Biochemist: A tryptophan sits in a loop at this site, just ahead of a short strand flanked by helices. The target is a cytidylate kinase-like family protein from Chloroflexota: MSAVTVSRQVSSHGDELAALVAQRLGWRLVSRELINQAAREAGVPEVALAEMDELGLLNIRPSARGWRAYRMQVERILHNLADEGNVVIVGRGGQVVLRTRPDVLHVRVVAPLEMRLSWLQQERGLSREAAVAHLEASCRTRARYIRRSYHVDVNDPALYHLVINTGLLSFEQAANLIIQALREIGGL

The starting antibody Fv is: VH: EVQLVESGGGLVQPGGSLRLSCAASGFILKFKAIHWVRQAPGKGLEWVASILPGVGITYYADSVKGRFTISADTSKNTAYLQMNSLRAEDTAVYYCARDNNDLLFTSDGLKYWGQGTLVTVSS VL: DIQMTQSPSSLSASVGDRVTITCRASQSLLISVAWYQQKPGKAPKLLIYSTSSLQSGVPSRFSGSRSGTDFTLTISSLQPEDFATYYCQQENYLRQTFGQGTKVEIK

Predicted structure:
């Protein structure tokens, strides 16, 4: 059964690219937020809330036991999705958890910092200073999850089949490349 | 501050065509999904079509595929619904609506709705 | 396609009553649901998104929950202004699926 994982820089429009890929394939799209909500419902609400609070406003500090339980639930969810197949999975370490599945394609979406800041300002109504703080806090929180859970750098290109720059490629061009790569690994 | 204003409704004969407009203000249309949802008199809500203009994603309900085309002109900050081969069962108030956030697949619900425009298909 | 079967189609209740409305999804996979209130002649108003998150400006007497494929909207103490029709909506993908609606009448 085939799947695509999408990891992305904050404000890179990687979520939109994931949606386009899912639409072209007729596949399900599963967001980071849905995975986190399912883990919360499985009984790890403290960690799930900490992971949604990317700006650190709630000052939540879950225990090591809580983190392990959360990770186990996320991994269970990710494996169940890959077993069902025909799914585009956004975030939550899919590129690490599913790395041993030969028909799952791992993609990271990036864009130039200046573009990501401009998009965040426009889309959230933020000053430049607030957008920088928001982006830095969110990047730190997302990188912390991967580093803590799996001892890898989310920016390590060796985790992915493809790194796609949406600042240099159109959505159509980027989706074409992802779909062709999926064909090449035998996922279609 | 976010506003959606539908226009273009009216009376049309079966087999006819009509183009609805959804003028957006208070946000940049290119970066947001826009949805058309209709409601026949005395009936429930029925999703019709969706567009994410910046990416070029469109989706259609089975009941309108091949007859309706959703589009957007980002320079005018306006979405459109071109309705062809109209049938009596297409009679409804047509709303345009926008998601609560920037992420389509998270679907934080449809927070912003226009006032609706009535389309009546009868001979 | 995910179908949402909403029940009941209508109900009558008194001011102060606890009211529940249910939508059942046709599939058990990861899905999320929004709830809307619609008064005659008006566009729908978003109440709940992401199954259980209260939209800004909505009174705290409204809540959303799920059990398996059953999603529930609860009004803990019905008020006169709550008479309306309520709709659930599946939130995955651009494709939207609405429930049939529930008319709540206050007597």
């Amino acid at each position: 059964m085939s799947a695509v994982t999408v990891s992305r820089q904050v404000s890179s429009h990687g979520d939109e690219l994931a949606a386009l890929v899912a639409q072209r394939l007729g596949w399900r799209l599963v967001s980071r937020e849905l995975i986190n909500q399912a883990a919360r419902e499985a009984g790890v609400p403290e960690v799930a809330l900490a992971e949604m609070d990317e700006l650190g406003l709630l000052n939540i500090r879950p225990s090591a036991r809580g983190w392990r339980a959360y990770r186990m639930q996320v991994e269970r969810i990710l494996h169940n999705l890959a077993d069902e197949g025909n799914v585009v999975i956004v975030g939550r370490g899919g590129q690490v958890v599913l790395r041993t599945r030969p028909d799952v394609l791992h993609v990271r979406v990036v864009a130039p910092l200046e573009m990501r800041l401009s998009w965040l300002q426009q889309e959230r109504g933020l000053s430049r200073e607030a957008a920088v703080a928001h982006l830095e806090a969110s990047c730190r929180t997302r990188a912390r999850y991967i580093r803590r859970s799996y001892h890898v750098d989310v920016n390590d290109p060796a985790l992915y089949h493809l790194v796609i720059n949406t600042g240099l490629l159109s959505f159509e061009q980027a989706a074409n490349l992802i779909i062709q790569a999926l064909r090449e690994i035998g996922g279609l | 501050e976010v506003q959606l204003v539908e226009s273009g409704g009216g009376l049309v004969q079966p087999g006819g065509s009509l183009r609805l407009s959804c003028a957006a203000s208070g946000f940049i249309l290119k970066f947001k999904a826009i949805h058309w949802v209709r409601q026949a008199p005395g009936k429930g809500l029925e999703w019709v079509a969706s567009i994410l203009p910046g990416v070029g994603i469109t989706y259609y309900a089975d009941s309108v595929k091949g007859r309706f085309t959703i589009s957007a002109d980002t320079s005018k900050n306006t979405a459109y619904l071109q309705m062809n081969s109209l049938r009596a069962e297409d009679t409804a108030v047509y709303y345009c609506a926008r998601d609560n956030n920037d992420l389509l697949f998270t679907s934080d619900g449809l927070k912003y709705w226009g006032q609706g425009t009535l389309v009546t298909v009868s001979s | 396609d995910i179908q949402m079967t909403q029940s009941p189609s209508s109900l009558s209740a008194s001011v102060g009553d606890r009211v529940t409305i249910t939508c059942r999804a046709s599939q058990s996979l990861l899905i999320s649901v929004a709830w809307y209130q619609q008064k005659p002649g008006k566009a729908p108003k978003l109440l709940i998104y992401s199954t259980s998150s209260l939209q800004s400006g909505v009174p705290s007497r409204f809540s959303g929950s799920r059990s398996g494929t059953d999603f529930t909207l609860t009004i803990s103490s019905l008020q006169p202004e709550d008479f309306a029709t309520y709709y659930c909506q599946q939130e995955n993908y651009l494709r939207q699926t609405f429930g049939q609606g529930t008319k709540v009448e206050i007597k």

Structural biologist: Structures and outcomes here are all computed, with no experiment behind them. HC and LC mark the antibody's heavy and light chains, each numbered sequentially; unmarked residues are the target's.

Biochemist: The first step is L to Q at position 94 in LC CDR3. Does it leave predicted binding intact?

Structural biologist: Yes, and improves it, giving a new lead. Leucine makes no steady contact, whereas glutamine rests against L29 and hydrogen-bonds to the backbone of W27 and L29. Its amide probably suits the exposed strand edge.

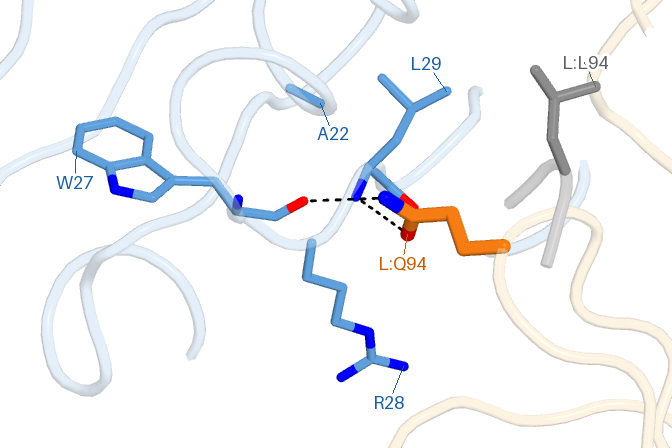
LC L94Q near W27 and L29, with the old side chain gray, the new one orange and target residues blue. Only one of the repeated predictions is pictured each time, with dashes for its possible hydrogen bonds; the text goes by what most predictions agree on, which may be fewer bonds.

Biochemist: Does L to Y at position 30 in LC CDR1 enhance predicted affinity over the current lead?

Structural biologist: No, it diminishes it. Leucine nestles among L34, A38, I77 and L81. Tyrosine keeps the backbone bond to R28 and adds a hydrogen bond to N80, but loses L34. The ring may fit this greasy patch less well.

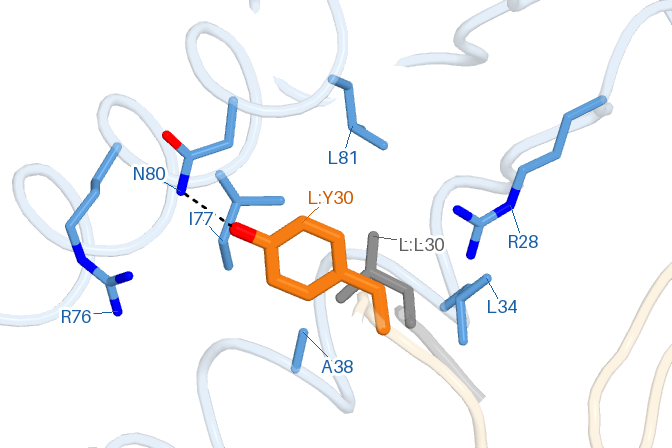
LC L30Y with L34, I77, N80 and L81.

Biochemist: Is I to V at position 57 in HC CDR2 a predicted improvement?

Structural biologist: Yes, and it is carried forward. Both side chains touch A19, L20 and Q23, so the local contacts don't explain the gain. The smaller valine may sit more comfortably against this helix.

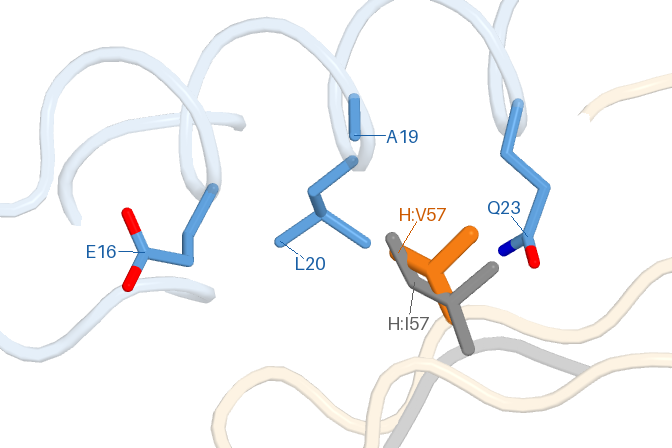
HC I57V with A19, L20 and Q23.

Biochemist: Does modelled binding survive F to G at position 31 in HC CDR1?

Structural biologist: Yes, essentially untouched, and the lead stays. Phenylalanine lies against Q122 and E123, while glycine has no steady partner. The ring apparently contributes little on that polar surface.

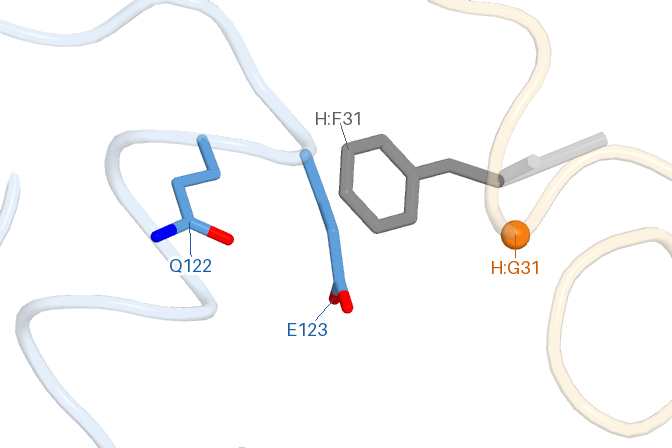
HC F31G with Q122 and E123.

Biochemist: Is affinity expected to rise with V to A at position 57 of HC?

Structural biologist: No, it falls sharply. Alanine keeps L20 and Q23 but misses A19, and HC V55 loses L20. Isoleucine may be a little large here and alanine too small.

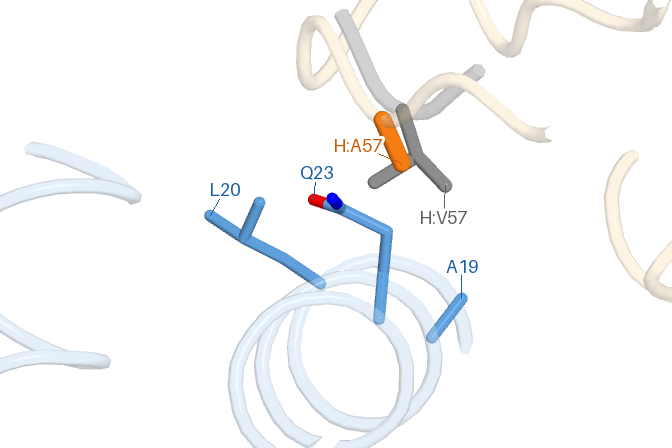
HC V57A with A19, L20 and Q23.

Biochemist: Is F to L at position 105 in HC CDR3 predicted to beat the current lead?

Structural biologist: No, they are roughly equal, so it isn't kept. Phenylalanine touches D15 and E16; leucine touches D15 and L29. An aromatic ring seems unnecessary.

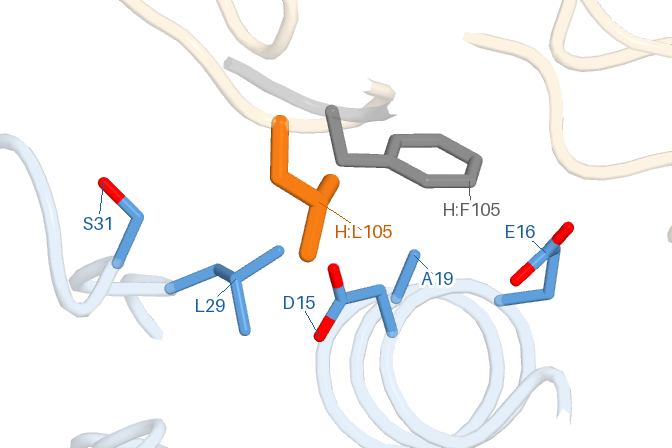
HC F105L with D15, E16 and L29.

Biochemist: Does S to G at position 50 in LC CDR2 preserve predicted binding?

Structural biologist: Yes, with little difference, and serine stays. Of the backbone hydrogen bonds to Q37 and R40, glycine retains the one to Q37. The serine hydroxyl appears dispensable.

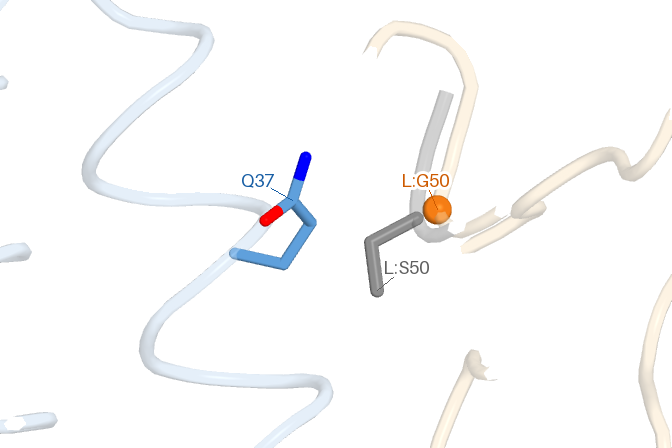
LC S50G with Q37.

Biochemist: The next step combines HC changes V to E at position 55 and Y to T at position 59 with LC changes L to F at position 30 and S to A at position 50. Is predicted affinity enhanced?

Structural biologist: No, greatly diminished, and no reliable binding arrangement emerges. In the lead, HC V55 touches E16, L20 and F171, so glutamate could meet both a like charge and greasy neighbours. LC F30 might crowd its patch, as tyrosine may. HC Y59 only grazes A19, and LC S50 bonds through backbone. No single change can be blamed.

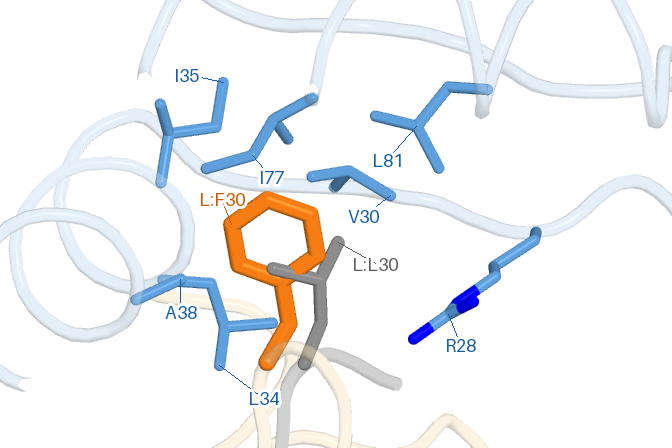
LC L30F laid onto the earlier design's pose, with V30, L34, I77 and L81.

Biochemist: Does G to V at position 54 in HC CDR2 come out ahead in the predictions?

Structural biologist: No, about level, so the lead stands. Glycine just brushes F171. Valine reaches E16, but HC V55 loses L20, perhaps offsetting that.

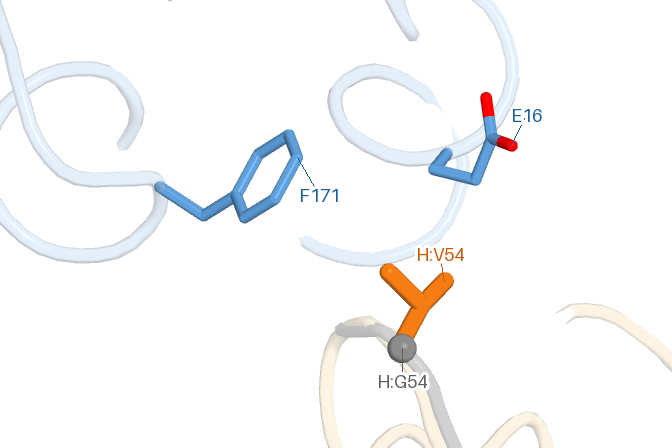
HC G54V with E16 and F171.

Biochemist: Now HC takes G to K at position 54, D to P at position 99, L to E at position 103 and F to L at position 105. Does predicted binding hold?

Structural biologist: Yes, it improves, and all four enter the lead. HC K54 forms salt bridges with E16 and E123, hydrogen-bonds to H13 and leans on F171. HC L105 touches D15 and L29 and gains a backbone bond to S31. HC E103 mostly gives up leucine's contact with R124, and HC position 99 has no steady contact either way. Lysine suits its acidic neighbours, but its share is uncertain; the HC 105 change alone is neutral.

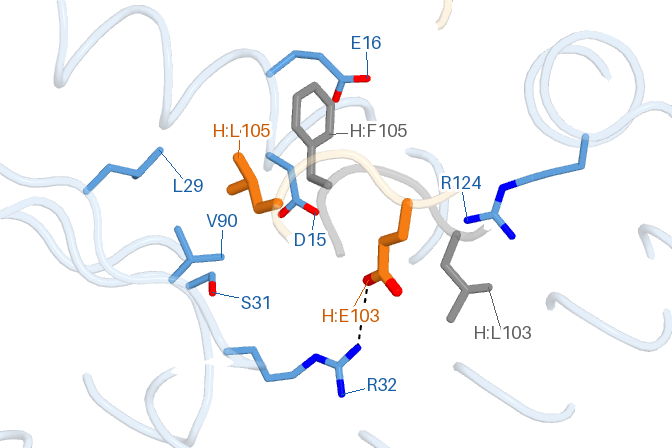
HC F105L and L103E with D15, L29, S31 and R124.

Biochemist: Take HC K to W at position 54, with LC changes S to W at position 32, Y to V at position 93 and Q to W at position 94. Is modelled affinity higher?

Structural biologist: No, far lower, and the antibody cannot be placed with confidence. Tryptophans cannot replace the salt bridges of HC K54 or the paired hydrogen bonds of LC Q94, and their bulk may obstruct docking. LC S32 and LC Y93 have only glancing contacts beforehand. The effects can't be separated.

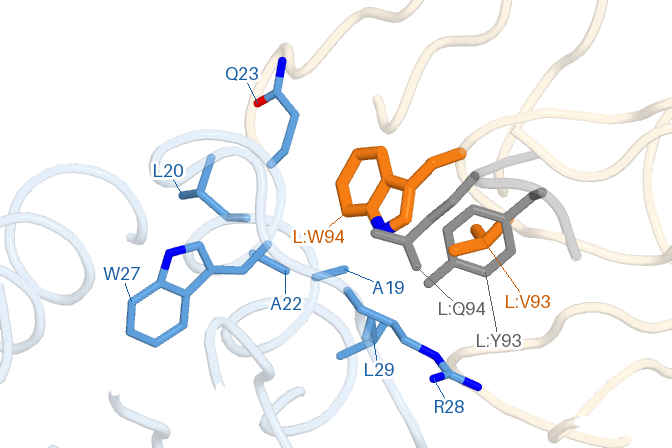
LC Q94W and Y93V with W27, R28 and L29.

Biochemist: Consider HC changes K to L at position 54, T to K at position 58 and N to S at position 101, plus LC S to A at position 32. Is that a predicted improvement?

Structural biologist: No, roughly equal, and none is kept. HC L54 touches H13, E16 and F171 without salt bridges, while HC K58 gains a backbone bond to Q23. HC position 101 still lacks steady contact, and LC position 32 still skims L34 and Q37. Lysine's charge thus seems replaceable, at least in this combination.

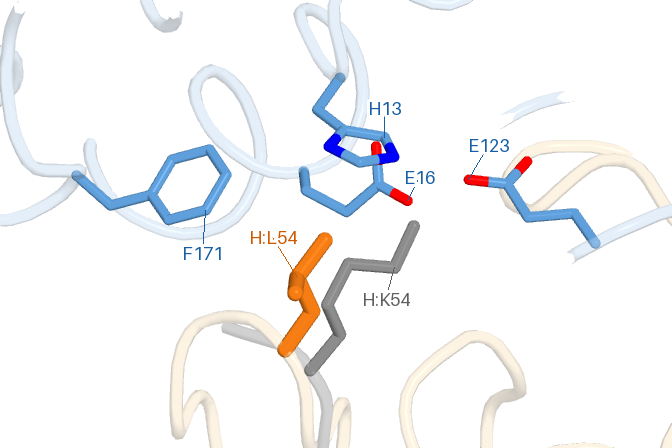
HC K54L with H13, E16, E123 and F171.

Biochemist: Does L to R at position 30 of LC leave computed binding intact?

Structural biologist: No, it badly impairs it. Arginine abandons V30, I77 and L81 for E33 and Q37, hydrogen-bonding to the latter, and sits near the like-charged R28. Lost hydrophobic packing and repulsion probably outweigh the new bond.

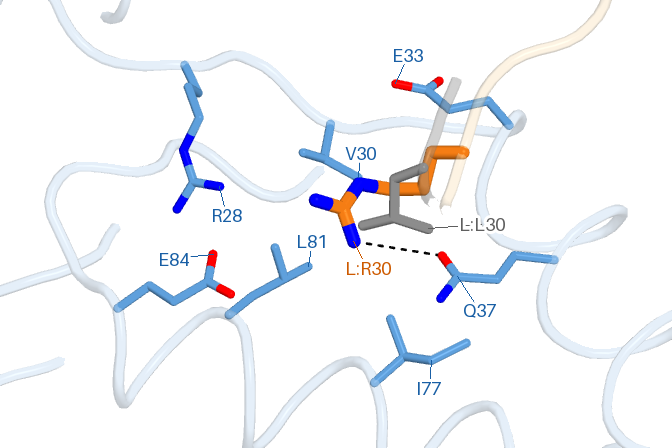
LC L30R with R28, Q37, I77 and L81.

Biochemist: Does D to T at position 102 in HC CDR3 enhance predicted affinity?

Structural biologist: No, it is comparable, so aspartate stays. Both touch R124, and threonine adds a hydrogen bond to it without evident benefit.

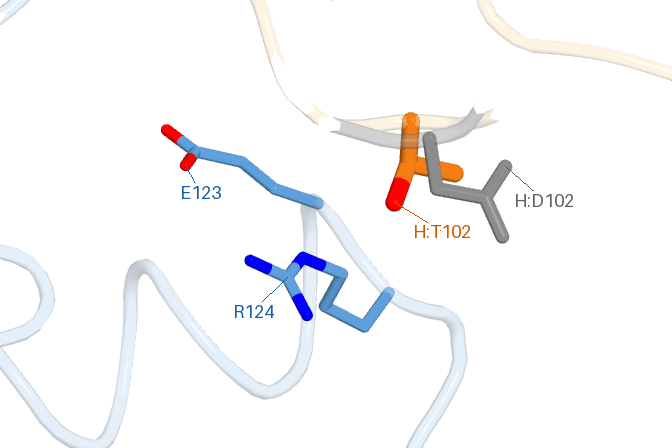
HC D102T with E123 and R124.

Biochemist: Which design is best overall?

Structural biologist: The one with LC Q94 and HC K54, V57, P99, E103 and L105. Its modelled interface is confident, and its predicted binding far exceeds the start's: VH: EVQLVESGGGLVQPGGSLRLSCAASGFILKFKAIHWVRQAPGKGLEWVASILPKVGVTYYADSVKGRFTISADTSKNTAYLQMNSLRAEDTAVYYCARPNNDELLTSDGLKYWGQGTLVTVSS VL: DIQMTQSPSSLSASVGDRVTITCRASQSLLISVAWYQQKPGKAPKLLIYSTSSLQSGVPSRFSGSRSGTDFTLTISSLQPEDFATYYCQQENYQRQTFGQGTKVEIK

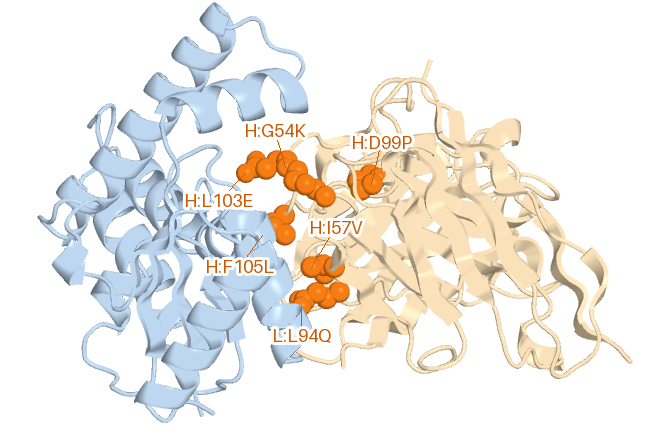
The final complex, with the target pale blue, the antibody pale orange and changed side chains as orange spheres.

Biochemist: What does this target want?

Structural biologist: The predictions favor leucine at LC 30 against V30, I77 and L81, glutamine at LC 94 for the W27 and L29 backbone, and valine at HC 57 against L20 and Q23. HC V55 also covers L20, and lysine at HC 54 complements E16 and E123, though its charge is not shown to be essential. HC 31, 102 and 105 and LC 50 tolerate the replacements tried. The predictions argue against tyrosine or arginine at LC 30, alanine at HC 57 and, less certainly, several bulky additions at once.